# Fitting a nanobody to a helix and strand of Bacillales pullulanase

The surface this nanobody covers consists of a helix near the end of the target chain, the N-terminal strand beside it, and a neighbouring patch of acidic side chains. The target is pullulanase from Bacillales, though the sequence may be just one domain of it. Every structure and binding outcome here is a computational prediction, and none comes from an assay.

Target sequence: MIKITEFTVEKINDPFGILTGDRYEYMLELDVPEDDELYTETGVSVKVIFRVEDGNRGIVKYDLMDKATSQPMDFELEDDEYAAIESFCLSNLPEEA

Starting nanobody (VHH): QVQLVESGGGLVQAGDSLRVSCAGSGFTSRILFLGWFRQAPGKEREFVASILATDDTKYADSVRGRFTISRDNAESMMYLQMNSLKPEDTAVYYCAATSLIVRNRELPENYEYWGQGTQVTVSS

Structure prediction before any mutation:
Amino acid sequence: MIKITEFTVEKINDPFGILTGDRYEYMLELDVPEDDELYTETGVSVKVIFRVEDGNRGIVKYDLMDKATSQPMDFELEDDEYAAIESFCLSNLPEEA
Amino acid sequence: QVQLVESGGGLVQAGDSLRVSCAGSGFTSRILFLGWFRQAPGKEREFVASILATDDTKYADSVRGRFTISRDNAESMMYLQMNSLKPEDTAVYYCAATSLIVRNRELPENYEYWGQGTQVTVSS
């Protein structure tokens, strides 16, 4: 069982209007149990690009990274893990509107 | 502390509909998975349905098409609408919640918080 222990979120600026909808960059810090295949001694972070536009909200991309080195981890989230992270991002959007 | 309270259980006839509700309070972190489980006498607690803030839903095969899970964030409520009830649906229904990222939302051991349960009895 994996716990999100800290996070940051920032709205991605698009001053030239190139992107459709709003984009947010999340950095999630995970507490992964030692018996989990995702476990690292230094910790795991997840960078998520999250899109919000009319009727279409979701993860654009994510990167699992070793917290100490910021090197990508060669893992993919399972369906329920992906759904949980997507739900977390939707629920924690900044109150700008 | 965190509390989940179910209500709306009762005795109904086969083919009837019933809606059970779950009221949540006392959460200090955001809940990632909300769900309904049920337990019949002498059996293990089994998954019924789950819903996330994204309205992502999942149903056990035995209830798909008959049961509908929903939520109301404004009132911190979760609902399970049960249609076309069968005697096999007789059980204590529990709401459950977790703030954890889990690999399988269908496993009861992955849920941190549980209600006390509400009895649903379907007579033939």

Numbering is sequential along each chain, not by an antibody scheme. At the start, binder Leu32 and Phe33 in CDR1 and Leu52, Ala53 and Thr54 in CDR2 lie along the helix. CDR3 reaches the N-terminal strand through Leu100 and Ile101, and the acidic patch through Arg103 and Arg105. Every change is in the binder and is made on the current lead, meaning the best design so far.

## The groove between strand and helix

The first design, p.Ile101Leu, is predicted to stabilize the complex greatly. This CDR3 residue keeps its backbone hydrogen bond with target Ile2 and its packing against target Ile2, Glu81 and Ile85, while trading target Ile4 and Ala84 for target Leu30. Leucine branches farther from the backbone, which may explain its different reach.

Elsewhere, binder Ser29 gains hydrogen bonds to target Asn92, binder Arg30 leaves that residue for the backbone of target Ile4, and binder Arg103 loses its salt bridge to target Glu37. The benefit may therefore reflect how the loops settle together more than a fixed preference for leucine. This design becomes the current lead.

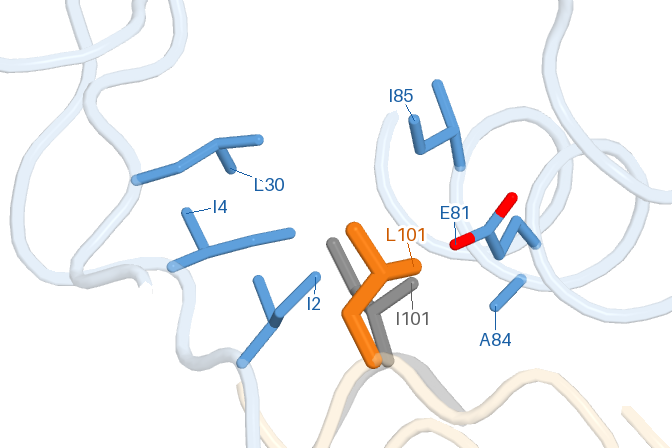
The p.Ile101Leu change, with the old side chain in gray, the new one in orange, and target Ile2, Ile4, Leu30, Glu81, Ala84 and Ile85 in blue. Dashes in these pictures mark polar contacts in a single prediction; only those that persist from model to model count as bonds in the text.

With p.Asp55Gly/p.Leu101Ile/p.Val102Pro, predicted affinity decreases sharply. Binder position 55 in CDR2 has no lasting contact either way, and proline at 102 only grazes target Asp80 and Glu81, as valine does. Binder Ile101 regains target Ile4 and Ala84 but gives up target Leu30 and Ile85, while binder Arg103 stops packing against target Glu78. Proline may constrain CDR3 and glycine may loosen CDR2, but their effects cannot be separated.

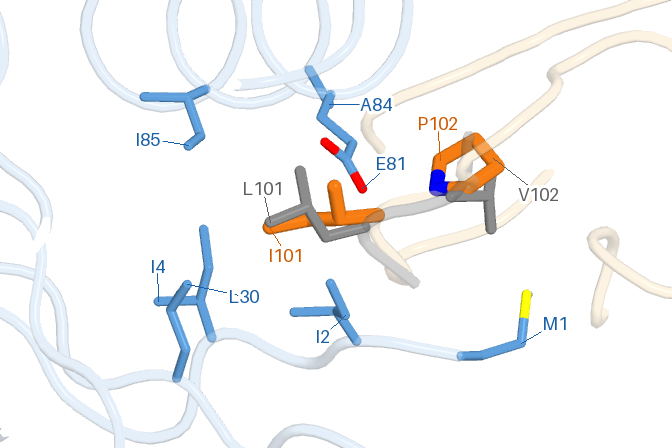
The p.Leu101Ile and p.Val102Pro changes beside target Met1, Ile2, Ile4, Leu30, Glu81, Ala84 and Ile85.

On its own, p.Val102Ile comes out behind in the prediction. Either side chain merely brushes target Asp80 and Glu81, so the local contacts do not explain the result. The visible losses are in CDR1, where the Ser29 backbone lets go of target Asn92 and binder Arg30 releases the backbone of target Ile4 and Thr5.

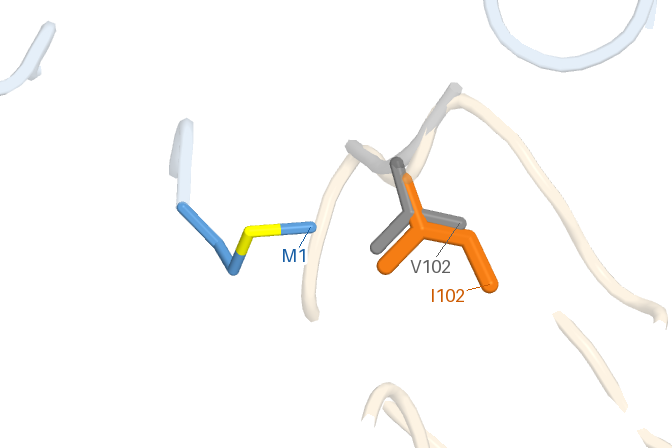
The p.Val102Ile change next to target Met1.

## CDR3 and the acidic patch

The p.Arg103His design is predicted to diminish binding severely. In the current lead, this arginine forms salt bridges with target Asp36 and Glu81 and lies against target Glu78 and Glu81. With histidine, the nanobody cannot be placed reliably. Being shorter and mostly uncharged at neutral pH, histidine probably cannot pair with those carboxylates.

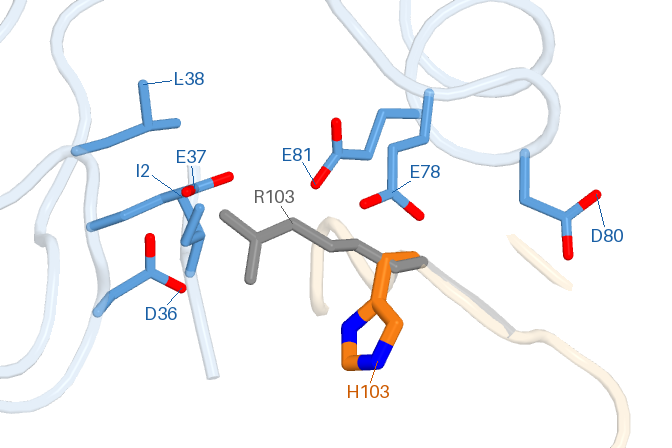
The p.Arg103His change among target Asp36, Glu37, Glu78, Asp80 and Glu81.

Next door, p.Val102Phe is predicted to destabilize the complex greatly. Valine makes only glancing contact with target Asp80 and Glu81, and the variant has no dependable modelled arrangement. An aromatic ring may be too bulky for this turn of the loop, since little contact with the target need not mean free space.

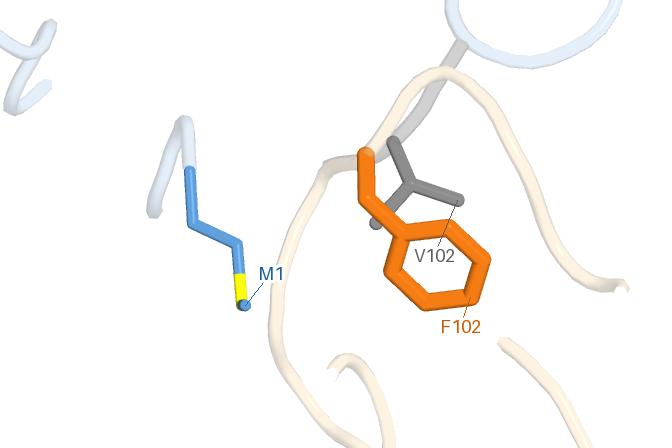
The p.Val102Phe change next to target Met1.

For p.Arg105Glu, predicted affinity decreases steeply. Binder Arg105 engages target Asp80 through a salt bridge, packing and a backbone hydrogen bond. Glutamate would put a negative charge next to that aspartate. Repulsion is a reasonable inference, although the variant's position on the target is uncertain.

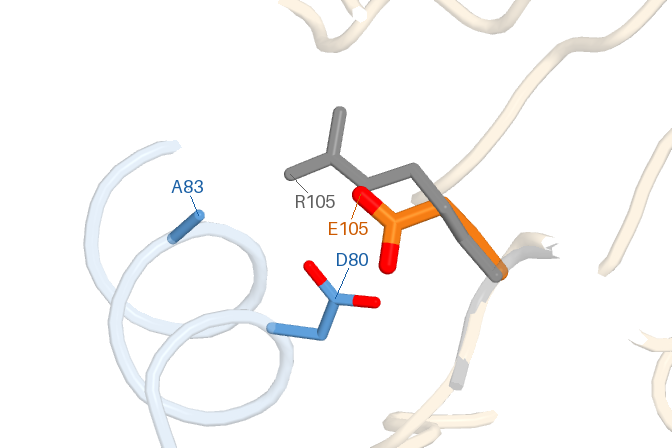
The p.Arg105Glu variant laid onto the earlier design's pose, with target Asp80 and Ala83.

The combination p.Leu32Ile/p.Leu100Phe/p.Arg103Asn comes out far behind in the prediction. In the current lead, Leu32 rests on target Ala84 and Phe88, and binder Leu100 on target Met1 and Lys3. The new contacts cannot be trusted. Losing the charge at binder position 103 is a likely cause given the histidine result, but this design does not isolate it.

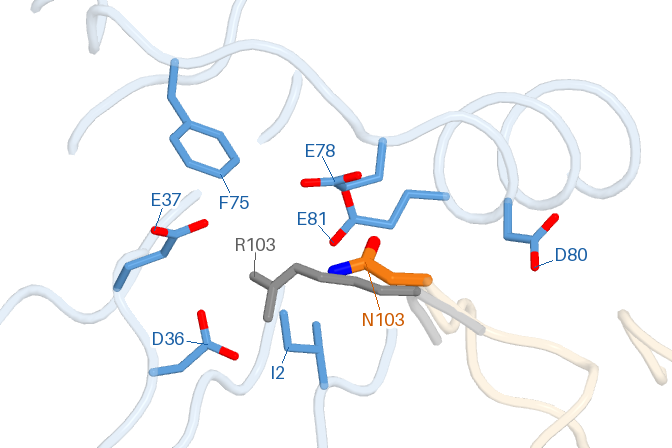
The p.Arg103Asn change laid onto the earlier design's pose, near target Asp36, Glu37, Glu78 and Glu81.

The p.Arg105Gln design is predicted to diminish binding greatly, and no clear binding mode emerges. Glutamine can donate hydrogen bonds and would not repel target Asp80, but it cannot form a salt bridge. Alongside the glutamate result, this suggests that the site needs arginine's positive charge, its reach, or both.

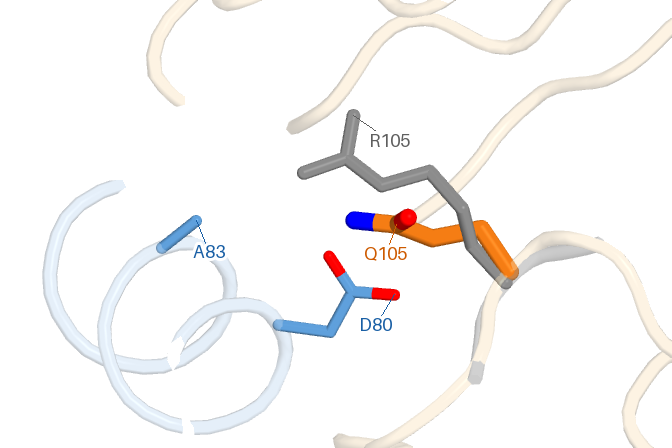
The p.Arg105Gln variant laid onto the earlier design's pose, with target Asp80 and Ala83.

## The groove and its rims

In CDR2, p.Asp56Tyr is predicted to destabilize the complex substantially. The aspartate only skims target Ala83, and the tyrosine variant has no well-defined placement. The contacts do not explain so large a loss, though added bulk or an altered loop shape might.

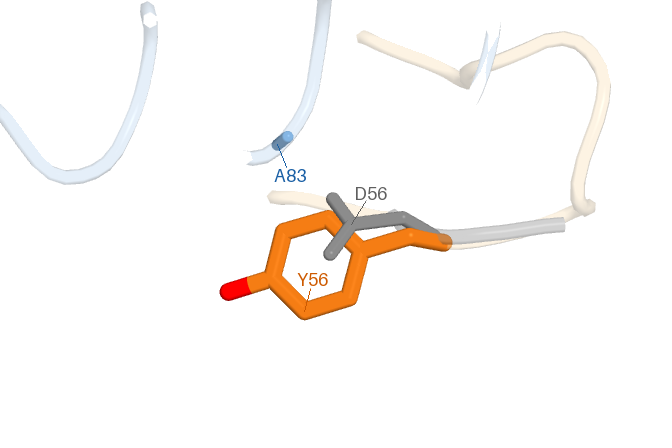
The p.Asp56Tyr variant laid onto the earlier design's pose, with target Ala83.

With p.Leu101Met, predicted affinity decreases by a wide margin. Binder Leu101 nestles among target Ile2, Leu30, Glu81 and Ile85, whereas the methionine variant yields no trustworthy structure of the complex. Methionine is also hydrophobic, but it is longer, unbranched and more flexible, so the groove appears to prefer a compact, branched shape.

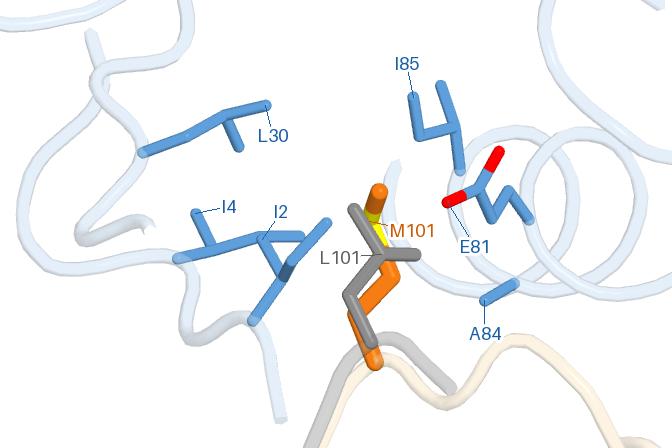
The p.Leu101Met change among target Ile2, Ile4, Leu30, Glu81, Ala84 and Ile85.

The design p.Ser29Thr/p.Val102Asn/p.Glu109Phe falls far behind in the prediction. Binder Ser29 hydrogen bonds to target Asn92 in the current lead, while binder Val102 and Glu109 hardly reach the target, the latter at target Met1. The variant's geometry is unresolved, and no single change can be blamed.

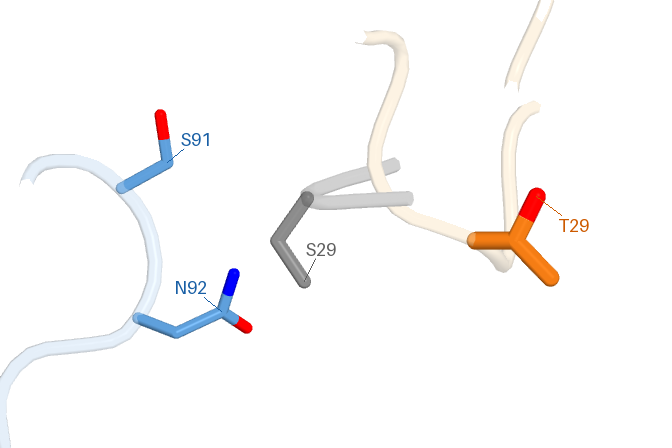
The p.Ser29Thr change laid onto the earlier design's pose, with target Ser91 and Asn92.

In CDR1, p.Arg30Thr is predicted to boost binding. The arginine stretches over to the backbone of target Ile4 and Thr5. Threonine instead sits against target Phe88 and hydrogen bonds to target Asn92, which binder Ser29 releases. A short side chain with both a methyl and a hydroxyl seems to suit this aromatic and polar end of the helix, and it has less flexibility to lose. The current lead now carries p.Arg30Thr/p.Ile101Leu.

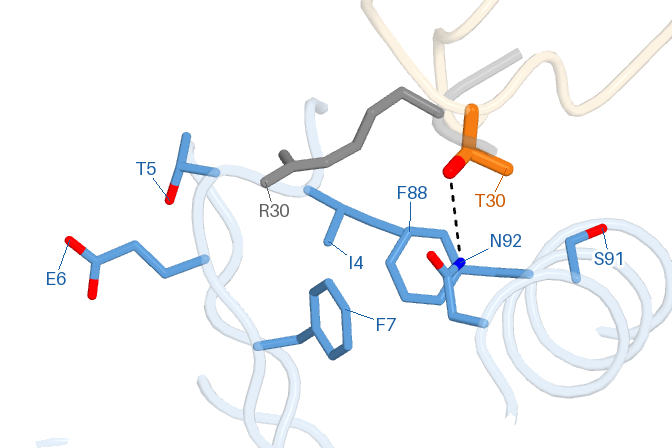
The p.Arg30Thr change with target Ile4, Thr5, Phe88, Ser91 and Asn92.

Predicted affinity is essentially unchanged by p.Leu100Tyr. Tyrosine lies against target Met1 and Lys3 just as leucine does, so this rim seems to have room for a ring without rewarding it. The current lead keeps leucine.

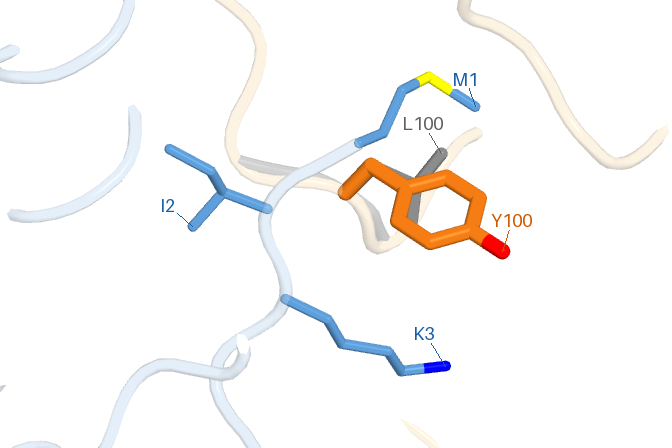
The p.Leu100Tyr change beside target Met1, Ile2 and Lys3.

## The loops along the helix face

The CDR2 change p.Thr54Gly is predicted to diminish binding sharply. Threonine covers target Glu86, Ser87 and Leu90, while glycine retains only a faint touch on the last of these. Binder Ala53 gains packing against target Ser87, evidently too little to compensate. Lost side-chain contact is the simplest explanation, perhaps compounded by a more flexible backbone.

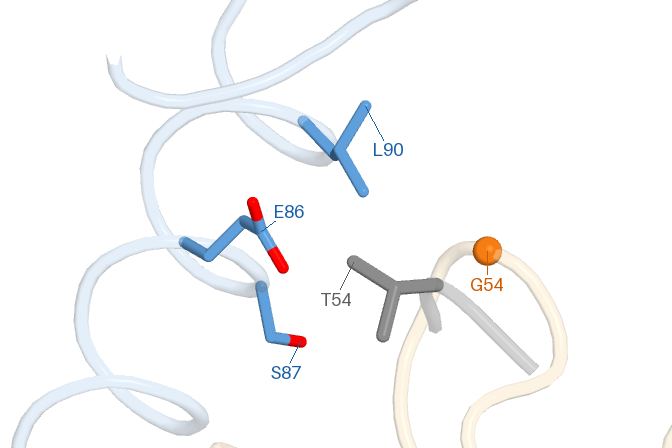
The p.Thr54Gly change over target Glu86, Ser87 and Leu90.

Together, p.Leu52Ile/p.Leu101Ser/p.Val102Met are predicted to destabilize the complex severely. In the current lead, Leu52 contacts target Ala83 and Ser87, binder Leu101 fills the groove, and binder Val102 is peripheral. The variant cannot be positioned with any certainty. A small, polar serine would plausibly leave the hydrophobic groove unfilled, but the other changes may contribute.

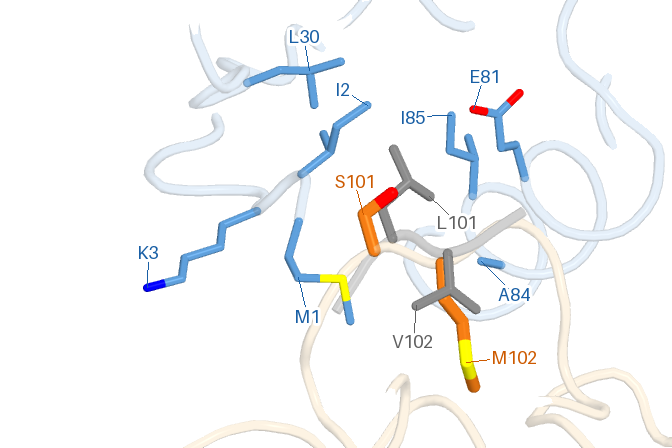
The p.Leu101Ser and p.Val102Met changes laid onto the earlier design's pose, near target Met1, Ile2, Leu30, Glu81 and Ile85.

The p.Phe33Val design comes out far behind in the prediction. The CDR1 phenylalanine lies over target Asp80 and Ala84, and with valine there is no convincing fit. Alanine's small side chain leaves a shallow spot on the helix, which a broad ring can cover and valine probably cannot reach.

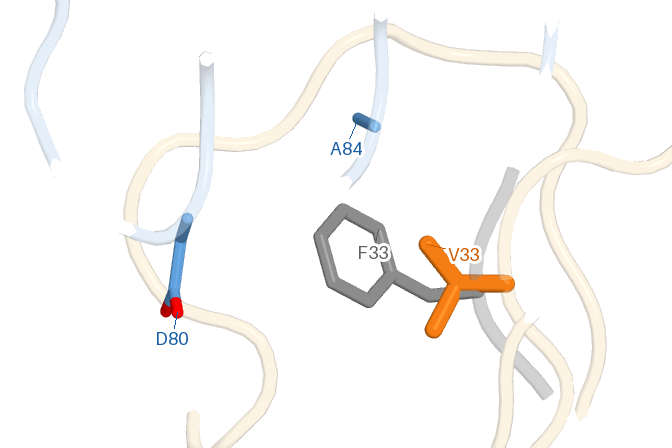
The p.Phe33Val change over target Asp80 and Ala84.

In CDR3, p.Asn104Arg comes out about level in the prediction. Both residues stay at the fringe of target Asp80, and no salt bridge forms. Binder Glu106 also ends up near that aspartate, bringing like charges together. Positive charge seems to help only where it can pair closely, and this change is not kept.

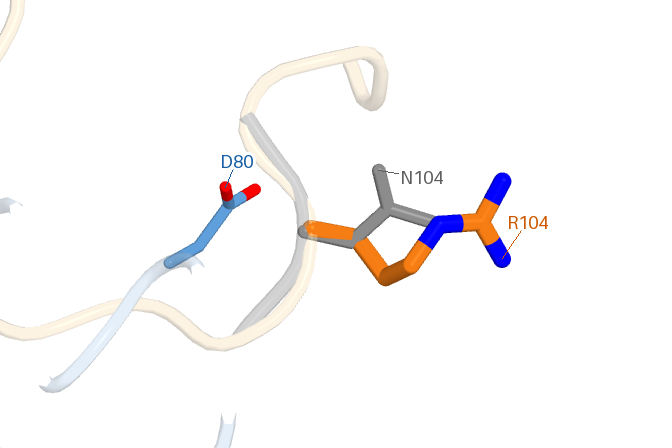
The p.Asn104Arg change near target Asp80.

With p.Leu32Ile/p.Leu101Ile/p.Val102Ile, predicted affinity increases, and this design becomes the current lead. Binder Ile32 keeps the contacts with target Ala84 and Phe88. Binder Ile101 trades target Leu30 for target Ile4 and Ala84 while holding on to target Ile2, Glu81 and Ile85. Binder Ile102 now leans on target Met1 and makes a backbone-to-backbone hydrogen bond with target Glu81. In CDR2, the Thr54 backbone gains a hydrogen bond to target Arg57.

No one change can take the credit. Isoleucine at either 101 or 102 is the less favored choice in the earlier single comparisons, so these residues probably depend on each other, or on binder Ile32 and Thr30, to seat the loops.

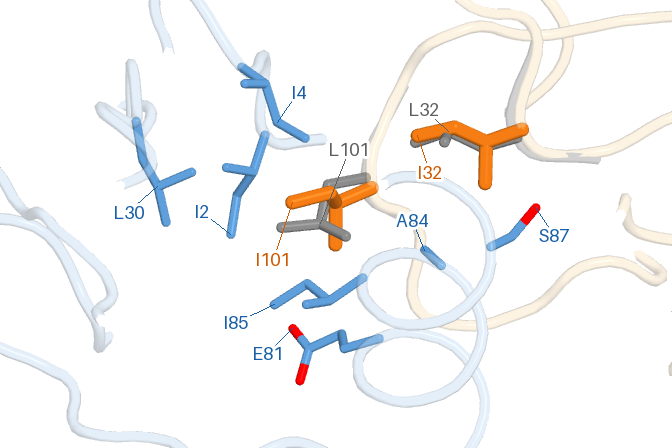
The p.Leu101Ile and p.Leu32Ile changes with target Ile2, Ile4, Leu30, Glu81, Ala84, Ile85 and Ser87.

## The interface as a whole

The best design overall is p.Arg30Thr/p.Leu32Ile/p.Val102Ile relative to the start, with position 101 back at its original isoleucine. It comes out far ahead of the starting nanobody in the prediction, and its interface is modelled with confidence.

Final sequence: QVQLVESGGGLVQAGDSLRVSCAGSGFTSTIIFLGWFRQAPGKEREFVASILATDDTKYADSVRGRFTISRDNAESMMYLQMNSLKPEDTAVYYCAATSLIIRNRELPENYEYWGQGTQVTVSS

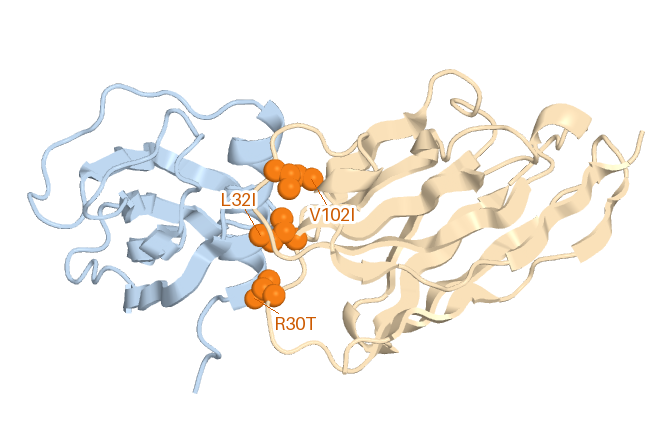
The whole final complex, with the target in pale blue, the binder in pale orange, and the side chains that differ from the start as orange spheres.

Against this target, the predictions favor a branched hydrophobic residue at binder position 101, filling the groove while its backbone pairs with target Ile2. Whether leucine or isoleucine does better depends on the surrounding sequence, as does the choice of valine or isoleucine at 102. The acidic patch calls for binder Arg103, facing target Asp36 and Glu81, and binder Arg105, facing target Asp80.

Along the helix, the favored binder has threonine at 30 and 54, an aromatic ring at 33, and aliphatic side chains at 32 and 52, although those last positions are never changed alone. Tyrosine at 100 and arginine at 104 are tolerated without predicted gain.

The predictions argue against replacing either salt-bridging arginine, shrinking binder Phe33 or Thr54, putting methionine in the groove, or adding aromatic bulk at 56 or 102. Conservative changes among the branched hydrophobic residues are worth testing in combination, even when they fall behind one at a time.